Client: The target is the YchJ-like middle NTF2-like domain-containing protein from Flavobacterium: MEKSRLMENKCFCDTGLLFKDCCGLYLEGNQKAPSALALMRSRYSAYATHNADYLLETTYIAERKYYSKSEILKWATSNRWQKLEILSFTESTVEFKAYFLNAENKPQTHYEFSTFKFENGAWFYVDGKFE

The starting minibinder is: NKEEAEALIKEYQKRINELLDILEENPGKFPSKSIKEYYEREVYETKDKKFALYAEYGLLYPPF

Structure prediction before any mutation:
Amino acid sequence: MEKSRLMENKCFCDTGLLFKDCCGLYLEGNQKAPSALALMRSRYSAYATHNADYLLETTYIAERKYYSKSEILKWATSNRWQKLEILSFTESTVEFKAYFLNAENKPQTHYEFSTFKFENGAWFYVDGKFE
Amino acid sequence: NKEEAEALIKEYQKRINELLDILEENPGKFPSKSIKEYYEREVYETKDKKFALYAEYGLLYPPF
């Protein structure tokens, strides 16, 4: 998908805003996500746009040892991202469902209760509870 | 084998969920700092085991 067409599409995170006015602001590096909720939405959009660098950069430093750019990219590109549903959130937590089609084109739902940390003027993903 | 690894990964994630529940539900109620640090260490030890299985079997993981 061309970059200019992407910016005029509705944002992947389902806010109803254009991508350029929503997660595009954060993914392009123009602004930092202002809340845990905004960070979670932008990370979902990063999966949908295959932006592994953004996903690593927004992962809390103590957790980064578990992830690699190549494995994140493989996960992002092997799935066809469909929908993000926010169930609840606090200042530092987000409970959500991500809907996608897997490599076999079968519907999958990833439920997660994610925890975020604000450090040095930015939000970071720490970890999540899921099944 | 791969199916057994996936099942064990699920058990490690279940344990991580339980440890996080303990840490979140009792942030200031631990009898000592050393007990809180014990549970924090258990989280990372369990994550180490889980991610080692992903790496050993070439499995993909959701880093949300």

Consultant: All structures here are predicted, and every verdict on binding is computed from their interfaces, not measured.

Client: What does p.Val43Arg do? Binder Val43, in helix 2, has no lasting contact with the target.

Consultant: It is predicted to improve binding and is carried forward. Arg43 forms salt bridges with target Glu63 and Asp127, so its long, positive side chain probably reaches an acidic patch that valine cannot use.

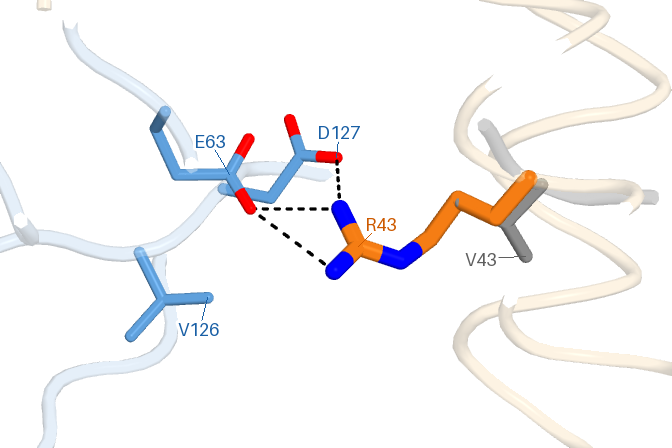
The p.Val43Arg site, with the old side chain gray, the new one orange, and target Glu63, Val126 and Asp127 blue. Only one of the repeated predictions is pictured each time, with dashes for its possible hydrogen bonds; the description keeps to bonds found in a majority of the models.

Client: And p.Leu20Ile + p.Pro63Leu? Binder Leu20, in helix 1, lies against target Asp127, Gly128 and Lys129; Pro63, in the binder's tail, meets target Tyr47 and Trp75.

Consultant: The pair outperforms in silico and becomes the running best. Ile20 keeps the same partners. Leu63 adds target Tyr67 and Ile72, plus a backbone hydrogen bond to Tyr47. Leucine may fill this hydrophobic patch better, though neither substitution is tested alone.

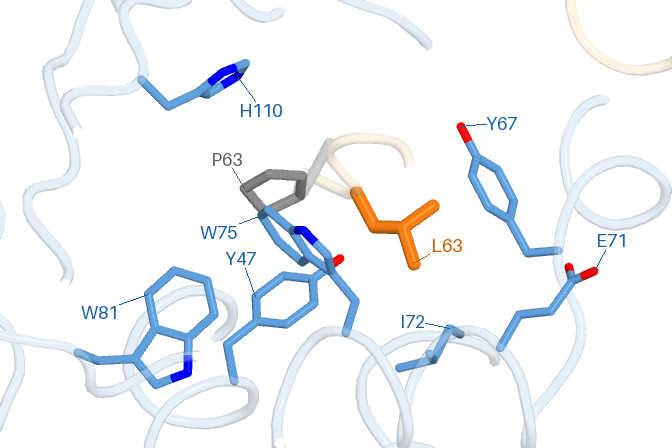
The p.Pro63Leu site among target Tyr47, Tyr67, Ile72 and Trp75.

Client: What about p.Ala55Arg? This helix 2 alanine has no regular partner on the target.

Consultant: The prediction is essentially unchanged, so the running best stands. Arg55 finds no steady partner either.

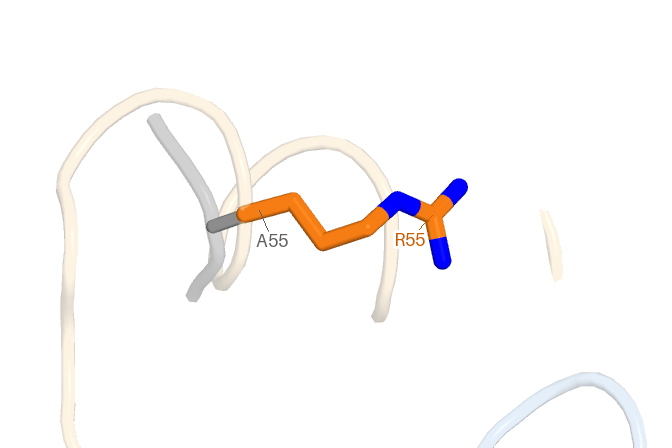
The p.Ala55Arg site, with no target residue near enough to draw.

Client: How does p.Lys47Leu fare? Binder Lys47, in helix 2, forms salt bridges with target Glu63 and Asp127 and leans on Tyr66.

Consultant: It brings a large predicted loss and is dropped. The binder adopts a different pose, with Leu47 against target Glu71. The lysine's charge pairing probably helps hold the original orientation.

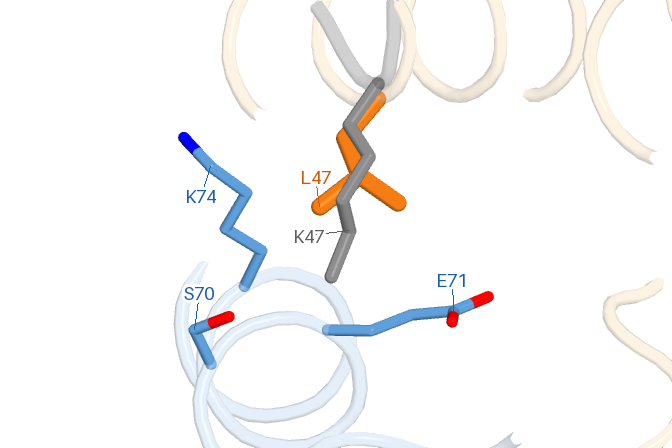
The p.Lys47Leu site near target Ser70, Glu71 and Lys74, with the previous binder superimposed on the variant.

Client: What of p.Pro27Lys + p.Ala55Arg + p.Tyr61Ala? In the binder, loop residue Pro27 and Ala55 lack stable target contacts, while tail residue Tyr61 hydrogen-bonds to target Glu71.

Consultant: This variant is superior by the score, and all three substitutions stay. Lys27 hydrogen-bonds to target Ser92, Arg55 grazes target Tyr66 and Glu71, and Ala61 just brushes target Trp75. Binder Leu63 gains a backbone hydrogen bond to that tryptophan, although its tail neighbours lose some packing. The new polar contact or a resettled tail could explain the gain; Arg55 alone makes no clear difference.

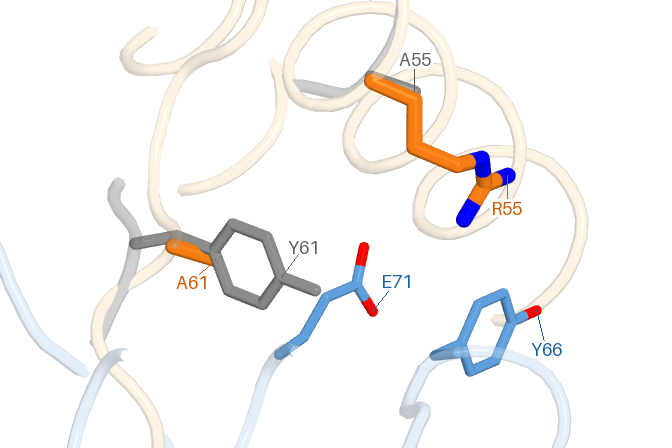
The p.Tyr61Ala and p.Ala55Arg sites with target Tyr66 and Glu71.

Client: And p.Ile20Leu + p.Glu24Phe + p.Phe51Gln? Ile20 covers target Asp127 through Lys129, Glu24 in helix 1 touches target Thr115, and Phe51 in helix 2 rests on target Tyr66.

Consultant: Together they are expected to hurt badly, and none is kept. Each new residue retains those partners, and Gln51 adds a hydrogen bond to the backbone of target Tyr66. However, binder Asp21 stops packing against target Lys129, and binder Lys27 loses target Ser92. Helix 1 may sit less well, but the blame cannot be apportioned.

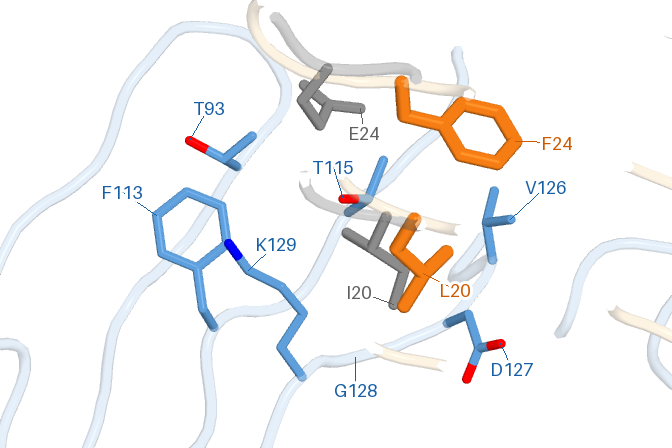
The p.Ile20Leu and p.Glu24Phe sites with target Phe113, Thr115, Asp127 and Lys129.

Client: What happens with p.Lys14Arg + p.Ile20Leu? Lys14, in helix 1, has no steady target partner, and Ile20 sits on the target's Asp127 to Lys129 strand.

Consultant: The variant underperforms in silico and is set aside. Arg14 stays unengaged and Leu20 covers the same strand, but binder Asp21 and Glu24 lose their packing against target Lys129 and Thr115, respectively. Isoleucine's branching near the backbone may seat these neighbours better, although position 20 never changes alone.

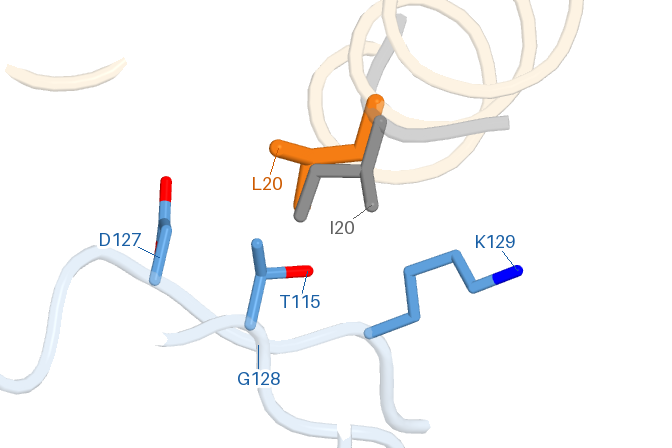
The p.Ile20Leu site beside target Thr115, Asp127, Gly128 and Lys129.

Client: How about p.Glu24Leu + p.Leu63Thr? Glu24 touches target Thr115, and Leu63 nestles among target Tyr47, Tyr67, Ile72 and Trp75.

Consultant: It comes out level by the score, so neither is adopted. Leu24 reaches target Phe113 as well as Thr115. Thr63 hydrogen-bonds to target Tyr47 but gives up packing against Ile72 and Trp75, and binder Lys27 loses its hydrogen bond. Gains and losses may cancel.

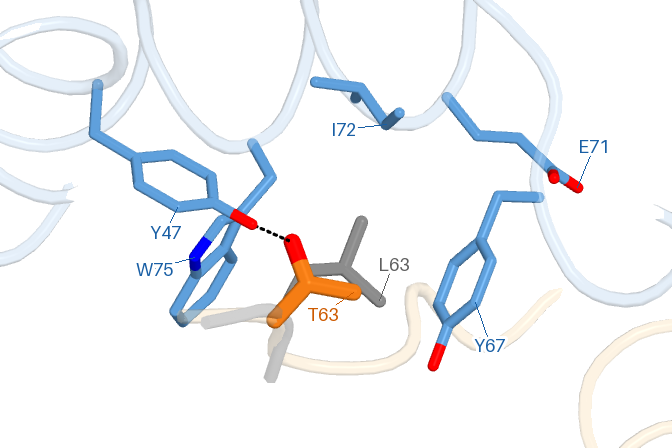
The p.Leu63Thr site with target Tyr47, Tyr67, Ile72 and Trp75.

Client: And p.Ile20Phe + p.Leu63Arg, replacing the isoleucine on target Asp127 through Lys129 and the leucine in that hydrophobic patch?

Consultant: This is predicted to impair binding severely and is discarded. Phe20 shifts to target Phe113 and Thr115, keeping Lys129 but leaving Asp127 and Gly128. Arg63 forms a salt bridge with target Glu71 but loses Ile72. Binder Gln13, Glu24 and Lys27 also lose contacts, suggesting that the bulky ring disturbs helix 1, though a charge in the hydrophobic patch could contribute.

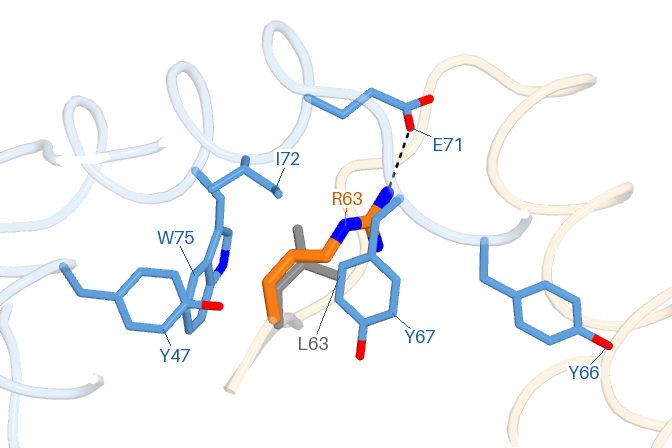
The p.Leu63Arg site with target Tyr47, Tyr67, Glu71 and Trp75.

Client: What does p.Glu6Lys do? Glu6, early in helix 1, makes no consistent target contact.

Consultant: Predicted binding hardly moves, and Glu6 stays. Lys6 is equally unengaged, probably explaining why the charge reversal matters so little.

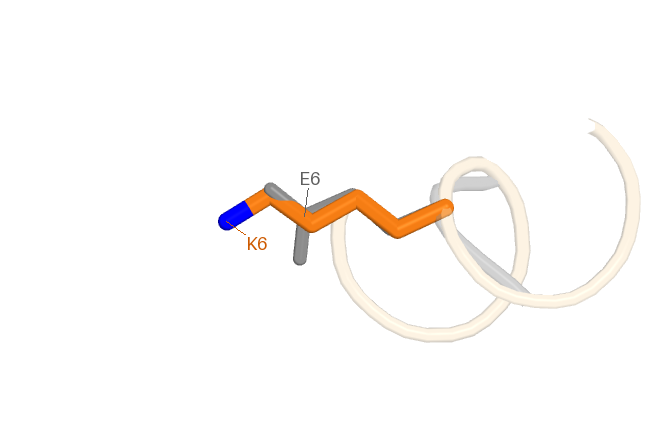
The p.Glu6Lys site, with no target residue within drawing range.

Client: What about p.Tyr44His + p.Leu60Pro? Tyr44, in helix 2, contacts target Ala62, Glu63 and Tyr66; tail residue Leu60 lies against target Lys74 and Trp75.

Consultant: The result is about even in silico, leaving the running best in place. His44 preserves the hydrogen bonds to target Glu63 and Tyr66, which may be enough. Pro60 loses steady contact, suggesting that packing there is dispensable in this combination.

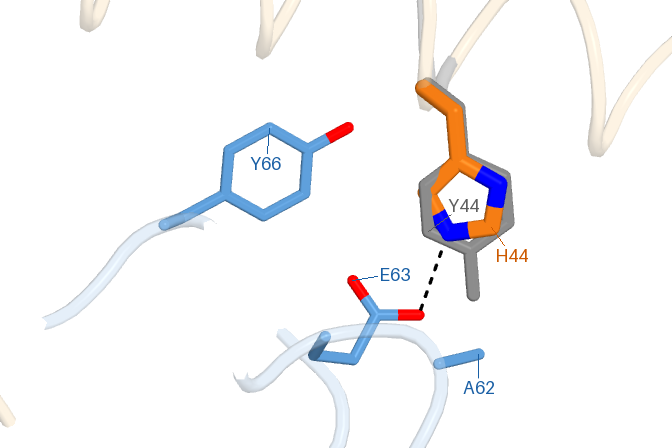
The p.Tyr44His site beside target Ala62, Glu63 and Tyr66.

Client: And p.Lys47Tyr + p.Leu60Met? Lys47 pairs with target Glu63 and Asp127, while Leu60 touches target Lys74 and Trp75.

Consultant: That variant is far inferior by the score and is not kept. Met60 retains both partners. The binder's new Tyr47 rests against target Tyr66 and Asp127 but cannot form salt bridges. As with leucine at binder position 47, the missing charge is the likely cause.

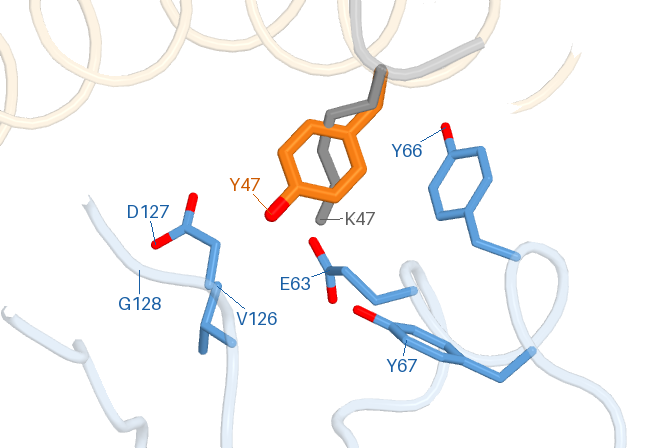
The p.Lys47Tyr site with target Glu63, Tyr66 and Asp127.

Client: How does p.Phe51Met + p.Leu60Phe + p.Phe64Ala fare? Phe51 meets target Tyr66, and Leu60 meets target Lys74 and Trp75. The binder's terminal Phe64 sits among target Trp75, Trp81, Phe96, Ala98, Phe100 and His110.

Consultant: There is no clear predicted gain or loss, so the running best holds. Ala64 keeps a backbone hydrogen bond to target Arg43 and touches Met40, Phe96 and Tyr125. Met51 adds target Tyr67, and Phe60 spreads over target Glu71, Ile72 and Trp75. These contacts may offset the lost ring, so Phe64 is not shown to be expendable alone.

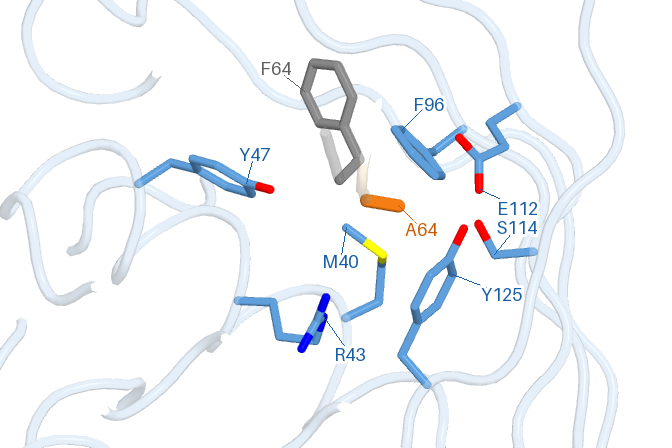
The p.Phe64Ala site with target Met40, Arg43, Phe96 and Tyr125.

Client: What of p.Asp48Leu + p.Leu60Ile + p.Ala61Met? Asp48, in helix 2, forms a salt bridge with target Lys65 and a hydrogen bond to Tyr66. Leu60 contacts target Lys74 and Trp75, and Ala61 skims the latter.

Consultant: The predicted loss is large, and all three are dropped. Leu48 still touches target Tyr66 but makes neither polar interaction. Ile60 keeps only target Trp75, and Met61 meets target Glu71. Losing the aspartate is a plausible cause, though the tail substitutions may share responsibility.

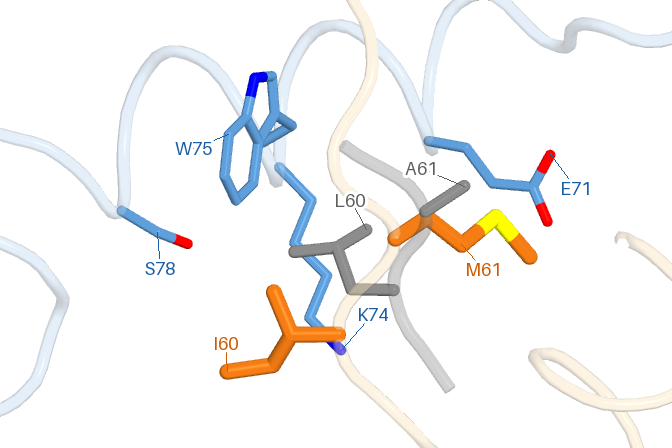
The p.Leu60Ile and p.Ala61Met sites with target Glu71, Lys74 and Trp75.

Client: And p.Asn17Ile? Asn17, in helix 1, lies against target Lys129 and hydrogen-bonds to the backbone of Phe130.

Consultant: It is expected to hurt greatly, so Asn17 stays. Ile17 still touches target Lys129, but its side chain cannot hydrogen-bond. Binder Gln13 switches its bond from target Gly128 to Phe130, and binder Ile20 loses target Asp127 and Gly128. The asparagine probably keeps helix 1 aligned along this strand.

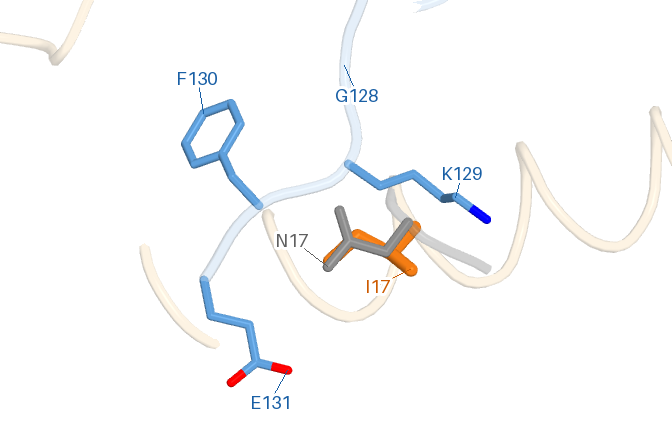
The p.Asn17Ile site beside target Gly128, Lys129 and Phe130.

Client: What does p.Tyr44Phe do? Tyr44 rests on target Ala62, Glu63 and Tyr66, with its hydroxyl bonded to that glutamate.

Consultant: Predicted binding stays about the same, and Tyr44 is retained. Phe44 keeps the packing and the backbone hydrogen bond to target Tyr66, so the hydroxyl appears to add little.

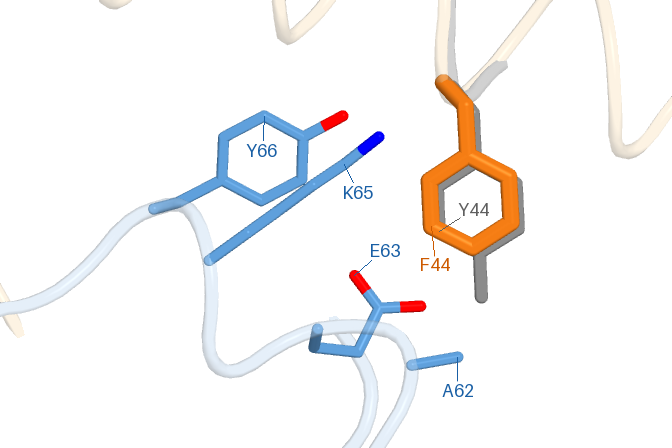
The p.Tyr44Phe site with target Ala62, Glu63, Lys65 and Tyr66.

Client: Which design is best overall?

Consultant: The one carrying p.Leu20Ile + p.Pro27Lys + p.Val43Arg + p.Ala55Arg + p.Tyr61Ala + p.Pro63Leu. It far outperforms the start in silico, with a confidently predicted interface. Its sequence is: NKEEAEALIKEYQKRINELIDILEENKGKFPSKSIKEYYERERYETKDKKFALYREYGLLAPLF

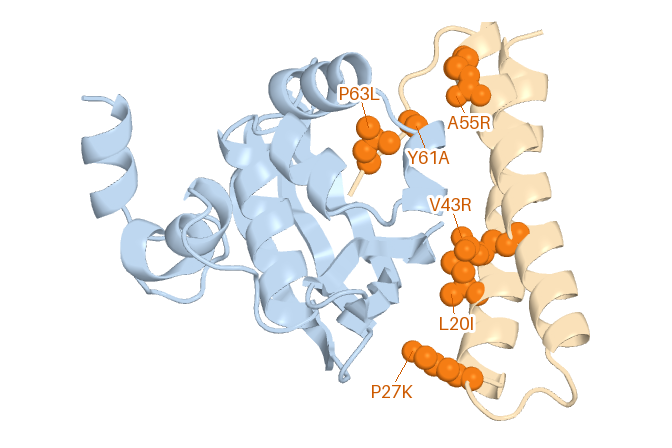
The whole final complex, with the target pale blue, the binder pale orange and side chains that differ from the start as orange spheres.

Client: What does this target want from a binder?

Consultant: On binder helix 2, the predictions favor complementary charges: Arg43 and Lys47 facing target Glu63 and Asp127, and probably Asp48 facing target Lys65. A ring at binder position 44 suits the nearby surface without needing a hydroxyl.

On helix 1, they favor Asn17 bonding to the target backbone and, less certainly, isoleucine over leucine or phenylalanine at position 20, with Lys27 in the following loop reaching target Ser92.

In the tail, Leu63 and Phe64 supply hydrophobic packing around target Trp75 and backbone hydrogen bonds, though several combinations there fare comparably. Above all, the predictions argue against trading the binder's polar anchors at 17 and 47, and probably 48, for hydrophobic side chains.